The target was a Nudix hydrolase domain-containing protein from the Fusarium incarnatum-equiseti species complex.

Target sequence: MILSTTLFTTVSTLMILQVLSGLRKRRVLKRYRSSHSSSAMNFLQMSNTVALDYARNILFKKVDKITVGAAILHKSKRSILMLKRAAHETYYPNVFELPGGKIDGAEKIHDAIVREVKEETGLTVTKVIASSEPFTYFTEKTVDEKIILRTTLQLSYVVEVKEDGDGFVVDLEEHSEGRWVEADEADGVVMAGEMKNLVLQALQME

Starting antibody Fv, numbered sequentially along its heavy chain (HC) and light chain (LC), whose labels mark every binder residue below: VH: QVQLQESGPGLVKPSETLSLTCTVSGYSISSIVLWNWIRQPFGKGLEWMGYITFLGLTNFNPSLKNRVTISRDTSKNQFSLKLSSVTAADTAVYYCARFDSLSQMQYWGQGTTVTVSS VL: DIQMTQSPSSLSASVGDRVTITCRASQDIDGSLNWYQQKPGKAPKLLIYYADDLQSGVPSRFSGSGSGTDYTFTISSLQPEDIATYFCQQFYIIPLTFGGGTKLEIK

Structure prediction before any mutation:
């Protein structure tokens, strides 16, 4: 409760600045975004709705959706767990990505990370160690046969898991395999350039 | 620095297929952005033709979608346009452009003129 | 399709003048609008993105404003190098659409 109150106070202050002046609000948000754009740790205790408002005011005003990803480092081998999206019937077939997904219901972003890792890999997150640089990308939403371009914010976190060794269980609904990927293998794995940068940076951490 | 460069034949006969390639340097086409083709008939406005994503997913202008194909070749860091069954109305300057999710279409090729004539 | 109605279609002004160009979208586009400058024989150059954000390296005399369906592009003090055609472009709904352009000349 105390941490939530402190976080809400900070967010409320920035939202008040946003309401008081349109032009000055946008200058404040741009300057604030420049100084805080490299850290996503502030999001962990937020619900989806709070996180969306925060992202629009602090990072980039056109954010329509948030997704999370978990960089799980192997304890004895410098590798990161990646999941391969299932074959073609999906939008992104055969692309490797971090375990993760969208935030459900009223859960906090931290809880979404824990849930998605458990659902997709069977692994139990014990600690969020660090955040990676957020990035945005376009997604498409079809409404009444019209295609609306939406901006999705990817928030990624380096996490520790309870389990030792190589074991994990892939949820076959969306992924066809999981793989521990080392830095020298990253160029041979199909992933977005922003994801590859994130993976390489995570592998340089300890 | 990011650079985009269009290439292809400048003259195409009516009823044939117009084919252009955009070569991207200083930036990977595997990035999560939209890779666009836009054309401009002489003295007229700009018309968006379509885009392709890093994964090969496409959207086309409905006015052109039966004639437009956009593809990519990641090994060459290129994406390409084909427009079938061309007529004189397809004579235009053709641009490739990168559109990122921060709402910026800041990188354009210099443009290439394609004339449809017998 | 979202139609972008840009006005005026042409404009002549003196160095130092304040220049205003407007775009009206046929429906609410939630600020999803960019402004471009195009000089003869050149590709369009992004000046303003997402209604009012100034692109890096663009002089501060350029600005944008507006919301909903009505958007305005302003040059606070016209310079000789600002001779160009200016376009707005919406990116809310596919297909992406451009305004018809405003040809700006110096008297």
């Amino acid at each position: 409760m105390i941490l939530s109150t402190t976080l809400f106070t900070t967010v409320s202050t920035l939202m008040i600045l946003q309401v008081l002046s349109g032009l000055r609000k946008r200058r404040v948000l741009k300057r604030y975004r420049s100084s805080h754009s490299s850290s996503a740790m502030n999001f962990l205790q937020m619900s989806n709705t709070v996180a969306l408002d925060y992202a629009r005011n602090i990072l980039f005003k056109k954010v329509d959706k948030i997704t999370v990803g978990a960089a799980i480092l192997h304890k004895s081998k410098r590798s990161i767990l990646m999941l391969k999206r299932a074959a073609h019937e999906t939008y992104y077939p055969n692309v490797f990505e971090l375990p993760g997904g969208k935030i459900d219901g009223a859960e906090k972003i931290h809880d979404a990370i824990v849930r998605e890792v458990k659902e997709e890999t069977g692994l139990t997150v014990t600690k969020v160690i660090a955040s990676s640089e957020p990035f945005t990308y376009f997604t498409e939403k079809t409404v009444d046969e019209k295609i609306i371009l939406r901006t999705t914010l990817q928030l990624s976190y380096v996490v520790e898991v309870k389990e030792d060794g190589d074991g994990f269980v892939v949820d076959l609904e969306e992924h066809s395999e999981g793989r521990w990927v080392e830095a020298d293998e990253a160029d041979g794995v199909v992933m977005a350039g922003e994801m590859k940068n994130l993976v390489l940076q995570a592998l340089q951490m300890e | 620095q990011v650079q985009l460069q269009e290439s292809g034949p400048g003259l195409v006969k009516p009823s044939e297929t117009l084919s252009l390639t955009c070569t991207v340097s200083g930036y990977s086409i595997s990035s999560i952005v939209l890779w666009n083709w836009i054309r401009q008939p002489f003295g007229k406005g700009l018309e968006w033709m379509g885009y392709i994503t890093f994964l090969g997913l496409t959207n086309f202008n409905p006015s052109l979608k039966n004639r437009v194909t956009i593809s990519r070749d990641t090994s060459k860091n290129q994406f390409s346009l084909k427009l079938s069954s061309v007529t004189a109305a397809d004579t235009a300057v053709y641009y490739c452009a990168r559109f990122d999710s921060l709402s910026q279409m800041q990188y354009w090729g210099q443009g290439t003129t394609v004339t449809v004539s017998s | 399709d979202i139609q972008m109605t840009q006005s005026p279609s042409s404009l002549s002004a003196s160095v130092g003048d304040r220049v205003t160009i407007t775009c009206r979208a046929s429906q609410d586009i939630d600020g999803s609008l960019n402004w471009y400058q195009q000089k003869p024989g050149k590709a369009p150059k992004l000046l303003i993105y997402y209604a009012d954000d100034l692109q890096s390296g663009v002089p501060s005399r350029f600005s944008g404003s507006g919301s909903g369906t009505d958007y305005t592009f302003t040059i606070s003090s016209l310079q000789p190098e600002d001779i160009a055609t200016y376009f707005c472009q919406q990116f809310y709904i596919i297909p992406l659409t451009f305004g018809g352009g405003t040809k700006l000349e110096i008297k």

Every structure and every effect on binding described here was predicted by computation, not measured.

## Mutant 1: HC 31 and LC 96

The edits were tyrosine in place of HC Ser31, which hydrogen-bonded to target Glu194 from CDR-H1, and tyrosine in place of LC Leu96, which grazed Leu149. Computed binding went down sharply, and the starting design remained the template, the best design so far. The complex could not be modelled with confidence, so contacts offered no explanation, although either ring may have been too bulky.

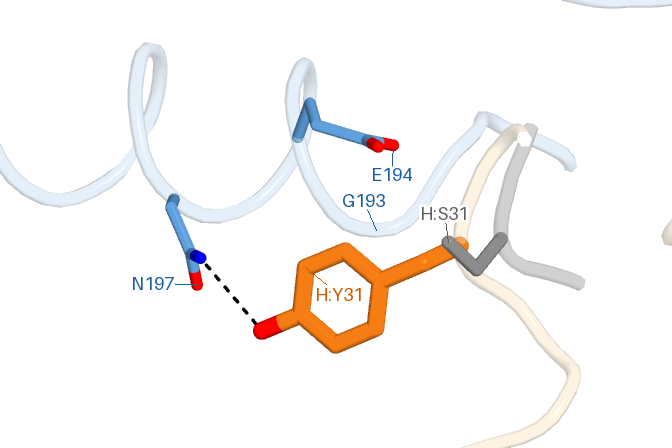
Tyrosine in place of HC Ser31 near Gly193, Glu194 and Asn197, with the old side chain gray, the new one orange and target residues blue. Only one of the repeated predictions is pictured each time, with dashes for its possible hydrogen bonds; some don't hold up in repeat predictions, and the text doesn't count them.

## Mutant 2: HC 54 and LC 53

Leucine was put in place of HC Phe54, which lay against Tyr92 and Ala192, and asparagine in place of LC Asp53, which formed salt bridges with Lys30 and Lys61. The mutant was inferior by the score and was dropped. The leucine found no lasting partner, the asparagine merely rested on Lys30, and several HC contacts elsewhere disappeared. Losing either the ring or the charge could have been responsible.

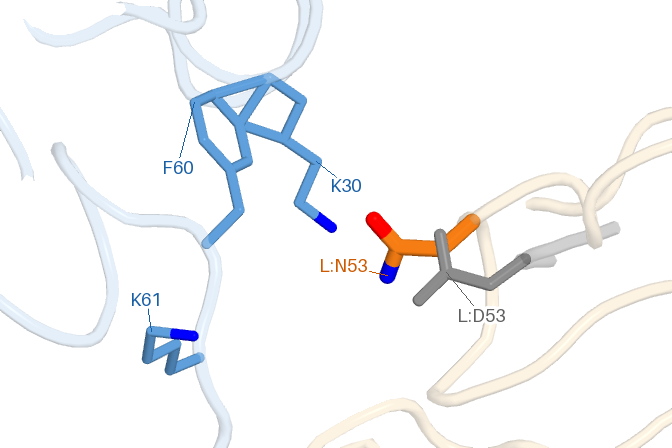
Asparagine in place of LC Asp53, with target Lys30, Phe60 and Lys61.

## Mutant 3: HC 27 and LC 50

This mutant carried arginine in place of HC Tyr27, at the edge of Glu194, and glutamate in place of LC Tyr50, which lay along Lys61 and Lys62. It was predicted to bind more weakly and was set aside. The arginine made no stable contact, while the glutamate kept both lysines and hydrogen-bonded to the Lys62 backbone. The binder shifted, breaking the salt bridge from LC Asp52 to Arg26. Nearby opposite charges apparently did not make up for two lost rings.

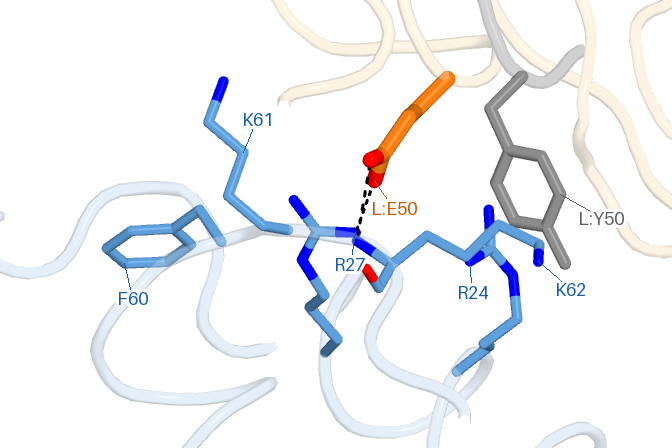
Glutamate in place of LC Tyr50, with target Phe60, Lys61 and Lys62.

## Mutant 4: HC 34 and LC 32

Threonine went in place of HC Leu34, which nestled against Phe138 and Leu149, and proline in place of LC Ser32, which brushed Lys62. The calculation disfavored the pair, and the template stood. The threonine hardly reached Phe138, the proline had no regular partner, and HC Phe99 also left Phe138. A short polar side chain probably covered this hydrophobic patch poorly, though proline may also have strained CDR-L1.

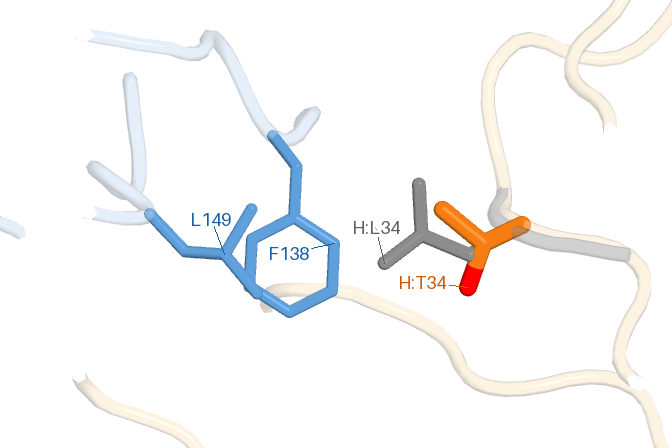
Threonine in place of HC Leu34, with target Phe138 and Leu149.

## Mutant 5: HC 57 and HC 102

The edits were arginine in place of HC Leu57, which touched Tyr91 from CDR-H2, and aspartate in place of HC Leu102, which touched Phe60 from CDR-H3. Computed binding went up, and both edits entered the template. The arginine formed a salt bridge with Glu140, and the aspartate hydrogen-bonded to Thr136. These polar pairings plausibly outweighed the loss of leucine packing and of the hydrogen bond from HC Ser31, but their separate shares were unknown.

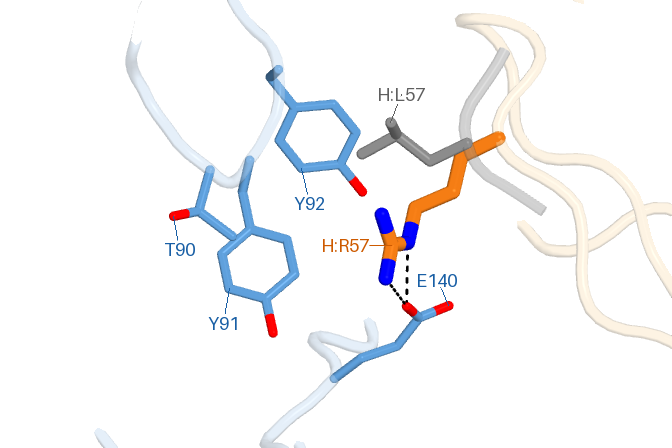
Arginine in place of HC Leu57, with target Tyr91, Tyr92 and Glu140.

## Mutant 6: HC 30, HC 32 and HC 59

Phenylalanine was put in place of HC Ser30, which had only a backbone hydrogen bond with Gly193. Methionine went in place of HC Ile32, which touched Tyr137, Ala192 and Glu194, and arginine in place of HC Asn59, which hydrogen-bonded to Glu140. The mutant was predicted to bind more tightly and became the template.

The phenylalanine covered Val190, Met191 and Ala192, and the flexible methionine reached further, to Tyr92 and Phe135. Both positions kept their backbone hydrogen bonds. The arginine formed a salt bridge with Glu140 and leaned on Ile147. Greater nonpolar burial and charge pairing probably acted together.

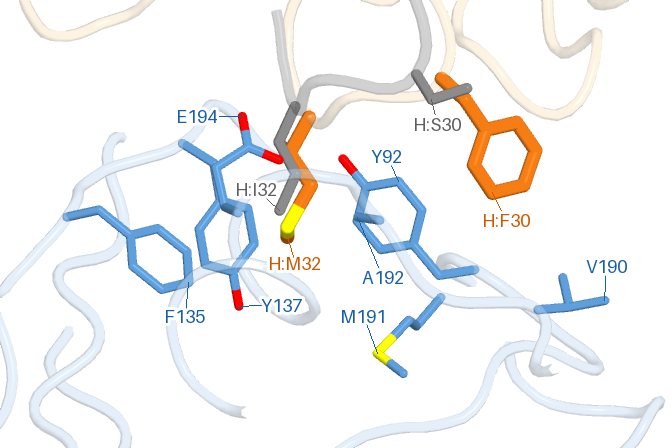
Methionine in place of HC Ile32 and phenylalanine in place of HC Ser30, with target Tyr92, Phe135, Tyr137, Val190, Met191 and Ala192.

## Mutant 7: HC 102 and LC 93

Glutamate went in place of HC Asp102, by then paired with Lys61, and valine in place of LC Ile93, which touched Lys146 and Ile148. Computed binding was essentially unchanged, and neither edit was kept. The glutamate only skimmed Thr136, and the valine only skimmed Ile147 and Ile148. The lost contacts, including the salt bridge, seemed to have contributed little.

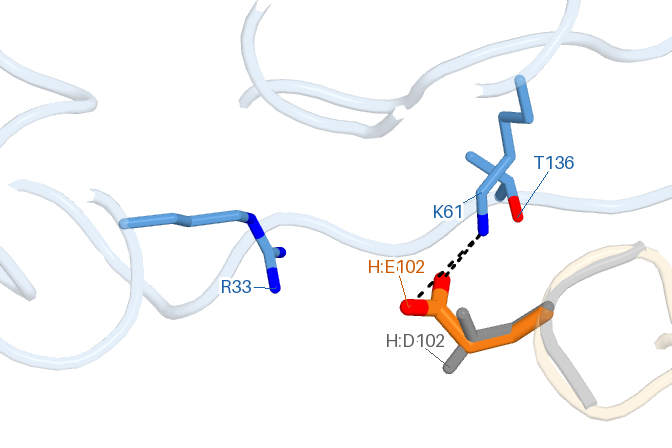
Glutamate in place of HC Asp102, with target Arg33, Lys61 and Thr136.

## Mutant 8: HC 99 and LC 94

This mutant had tyrosine in place of HC Phe99, which sat on Phe138 and Leu149, and valine in place of LC Ile94, which met Ile147 through both side chain and backbone. It was level with the template by the score and was not adopted. The tyrosine held only Phe138, while the valine kept the backbone hydrogen bond and touched Ile147 and Leu149. Both edits probably preserved enough of the original shape.

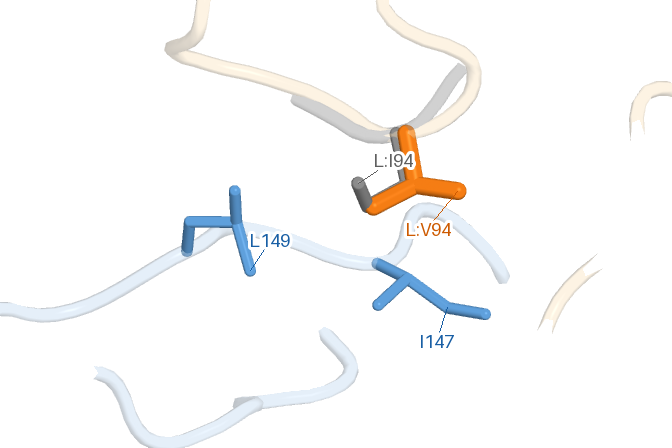
Valine in place of LC Ile94, with target Ile147 and Leu149.

## Mutant 9: HC 30, HC 59 and HC 99

Two edits restored starting residues: serine in place of HC Phe30, which covered Val190 to Ala192, and asparagine in place of HC Arg59, the partner of Glu140 and Ile147. The third was leucine in place of HC Phe99, on Phe138 and Leu149. Computed binding went down, so the template was retained. The serine kept only its backbone bond, the asparagine offered Glu140 a neutral hydrogen bond, and the leucine touched only Phe138. Lost packing and a weaker grip on Glu140 were the likely costs.

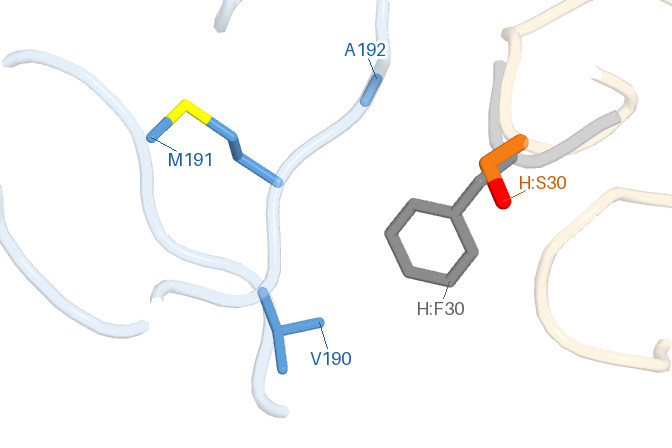
Serine in place of HC Phe30, with target Val190, Met191 and Ala192.

## Mutant 10: LC 32 and LC 94

Asparagine was put in place of LC Ser32, at the fringe of Lys62, and valine again in place of LC Ile94, beside Ile147. The calculation showed no real preference, and the template stayed. The asparagine remained peripheral, and the valine again kept the backbone bond while touching Ile147 and Leu149. Either branched aliphatic residue appeared to suit this strand edge.

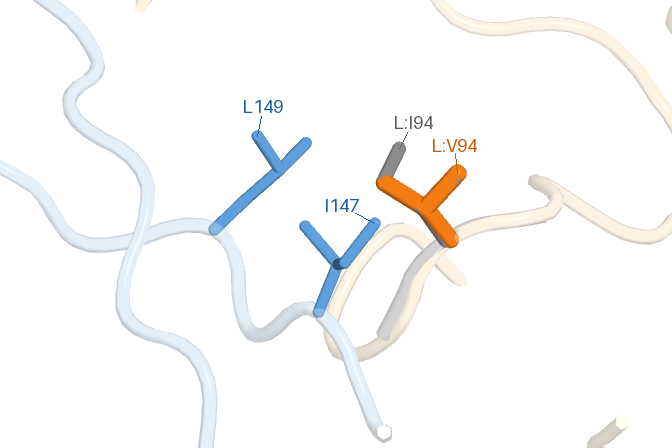
Valine in place of LC Ile94, beside target Ile147 and Leu149.

## Mutant 11: HC 34, LC 92 and LC 94

The edits were tryptophan in place of HC Leu34, on Phe138 and Leu149; methionine in place of LC Tyr92, on Ile148; and tyrosine in place of LC Ile94, on Ile147. The mutant was inferior by the score and was discarded. Both new rings touched Glu140 and Leu149, the methionine lost Ile148, and both CDR-L3 backbone hydrogen bonds survived. The rings may have crowded one patch, or the Ile148 contact may have mattered more than those gained.

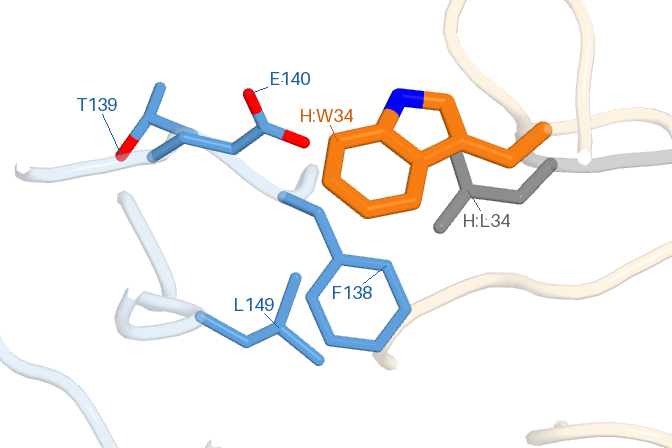
Tryptophan in place of HC Leu34, with target Phe138, Glu140 and Leu149.

## Mutant 12: HC 101 and LC 54

Threonine went in place of HC Ser101, which hydrogen-bonded to Thr136 and Tyr137 and touched Phe138, and tyrosine in place of LC Leu54, which grazed Lys30. The mutant was predicted to bind about as well as the template and was not kept. The threonine retained the bonds to Thr136, lost that to the Tyr137 backbone and touched Thr151, while the tyrosine hydrogen-bonded to Arg27. Keeping a small hydroxyl side chain probably preserved the main CDR-H3 interaction.

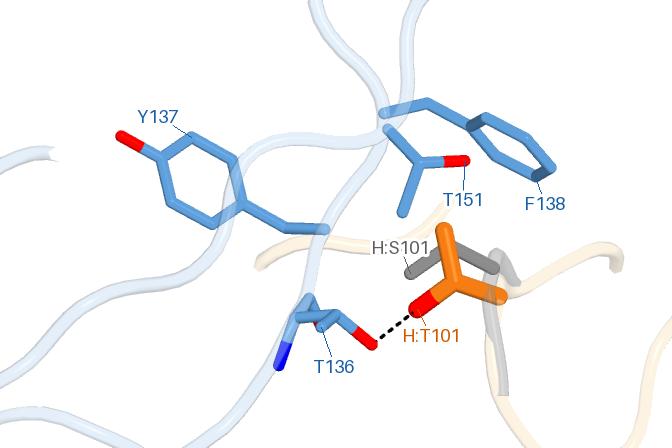
Threonine in place of HC Ser101, with target Thr136, Tyr137, Phe138 and Thr151.

## Mutant 13: HC 57, HC 100 and LC 30

Asparagine was put in place of HC Arg57, which touched Tyr91 and paired with Glu140. Lysine went in place of HC Asp100, barely reaching Phe138, and arginine in place of LC Asp30, close to the like-charged Asp64. Computed binding held steady, and so did the template. None of the new side chains made a firm contact. HC Arg59 may have sufficed for Glu140, or relief of the repulsion at Asp64 may have offset the lost bridge.

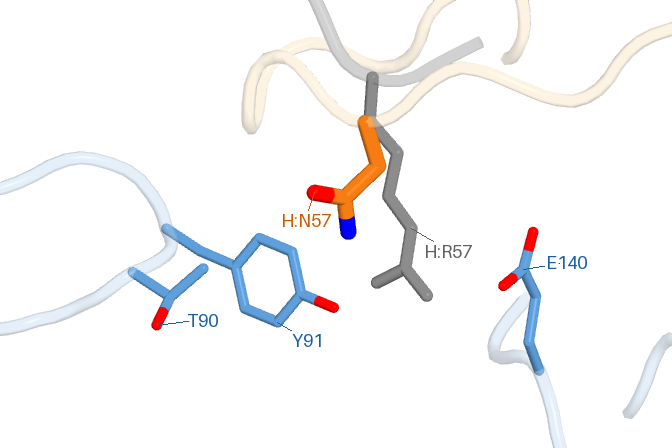
Asparagine in place of HC Arg57, with target Thr90, Tyr91 and Glu140.

## Mutant 14: HC 99, HC 102 and LC 91

This mutant combined leucine in place of HC Phe99, on Phe138 and Leu149; glutamate in place of HC Asp102, paired with Lys61; and tyrosine in place of LC Phe91, then on Phe138. It was neither superior nor inferior by the score, and nothing was carried forward. The leucine held Phe138, the glutamate made only glancing contacts, and the tyrosine lay against Lys62. This tolerance of leucine suggested that the two reversions had caused the decline in mutant 9.

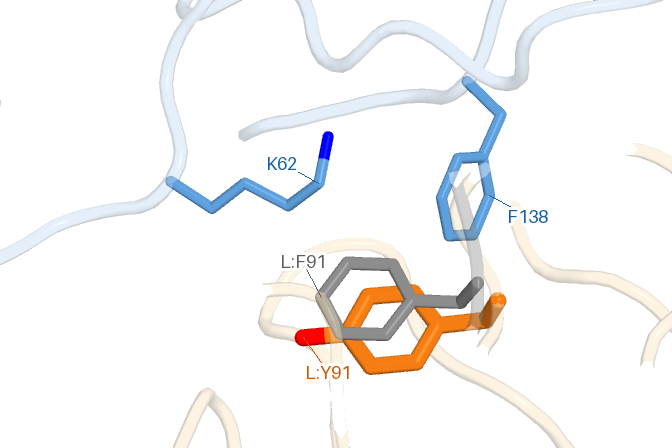
Tyrosine in place of LC Phe91, with target Lys62 and Phe138.

## Mutant 15: HC 30, LC 93 and LC 94

The edits were histidine in place of HC Phe30, over Val190 to Ala192; methionine in place of LC Ile93, on Lys146 and Ile148; and valine in place of LC Ile94, on Ile147. The mutant was predicted to bind more weakly and was rejected. The histidine traded nonpolar packing for a hydrogen bond to the Met191 backbone, the methionine lost Ile148, and the valine behaved as before. Since valine had been tolerated twice, suspicion fell on the other edits, especially the polar ring over a hydrophobic patch.

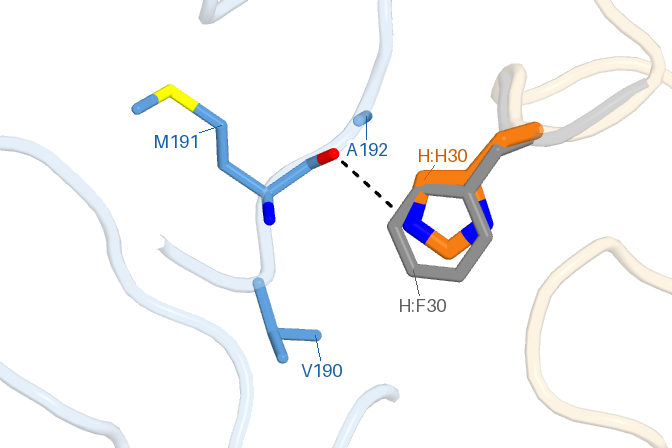
Histidine in place of HC Phe30, with target Val190, Met191 and Ala192.

## Mutant 16: HC 54 and LC 91

Tyrosine went in place of HC Phe54, which touched Tyr92 and Ala192, and serine in place of LC Phe91, which touched Phe138. The calculation favored this mutant, and it became the template. The tyrosine kept only Ala192, the serine just reached Leu149, and HC Tyr51 settled against Leu149. These contacts did not explain the gain, since that last one had also appeared in mutants that fared no better.

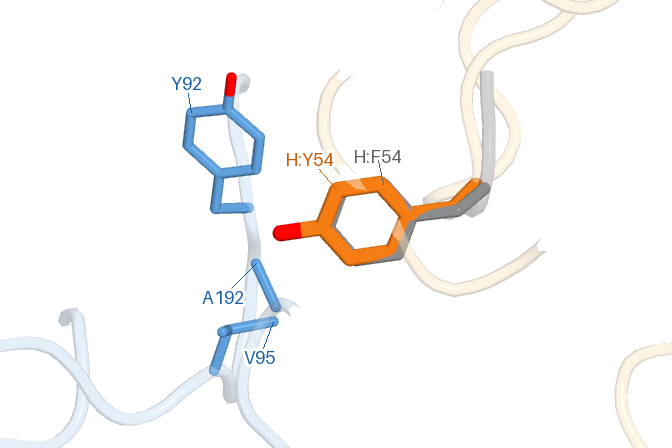
Tyrosine in place of HC Phe54, with target Tyr92, Val95 and Ala192.

## What the predictions favored

Mutant 16 was the best design overall, with a confidently modelled interface and computed binding far above that of the start. It had acquired HC Phe30, Met32, Tyr54, Arg57, Arg59 and Asp102, together with LC Ser91.

Final sequence: VH: QVQLQESGPGLVKPSETLSLTCTVSGYSIFSMVLWNWIRQPFGKGLEWMGYITYLGRTRFNPSLKNRVTISRDTSKNQFSLKLSSVTAADTAVYYCARFDSDSQMQYWGQGTTVTVSS VL: DIQMTQSPSSLSASVGDRVTITCRASQDIDGSLNWYQQKPGKAPKLLIYYADDLQSGVPSRFSGSGSGTDYTFTISSLQPEDIATYFCQQSYIIPLTFGGGTKLEIK

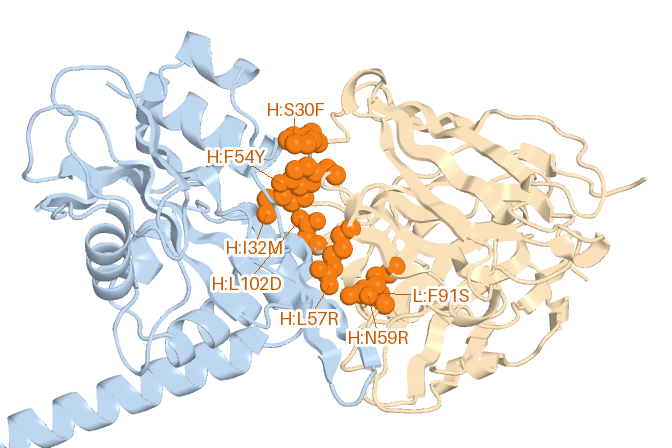
The whole final complex, with the target pale blue, the binder pale orange and side chains that differ from the start as orange spheres.

The predictions favored nonpolar cover on two target surfaces. HC Phe30 and Met32 spread over Val190 to Ala192, Phe135 and Tyr137, with an aromatic ring at HC 54 alongside. Phe138 and Leu149 suited leucine at HC 34 and a hydrophobic residue at HC 99.

The favored polar contacts were arginine facing Glu140, with HC 57 apparently dispensable beside HC Arg59, and a small hydroxyl side chain at HC 101 for Thr136. Acidic LC 52 and 53 faced the basic patch around Arg26 and Lys61, next to LC Tyr50. CDR-L3 held the Ile147 to Leu149 strand through backbone hydrogen bonds, with tyrosine at LC 92 and isoleucine or valine at LC 94.

The calculation disfavored mutants with a polar residue at HC 30, threonine or tryptophan at HC 34, no ring at HC 54 or LC 50, and above all paired tyrosines at HC 31 and LC 96. Because edits always came in groups, each of these warnings was an inference about the residue concerned.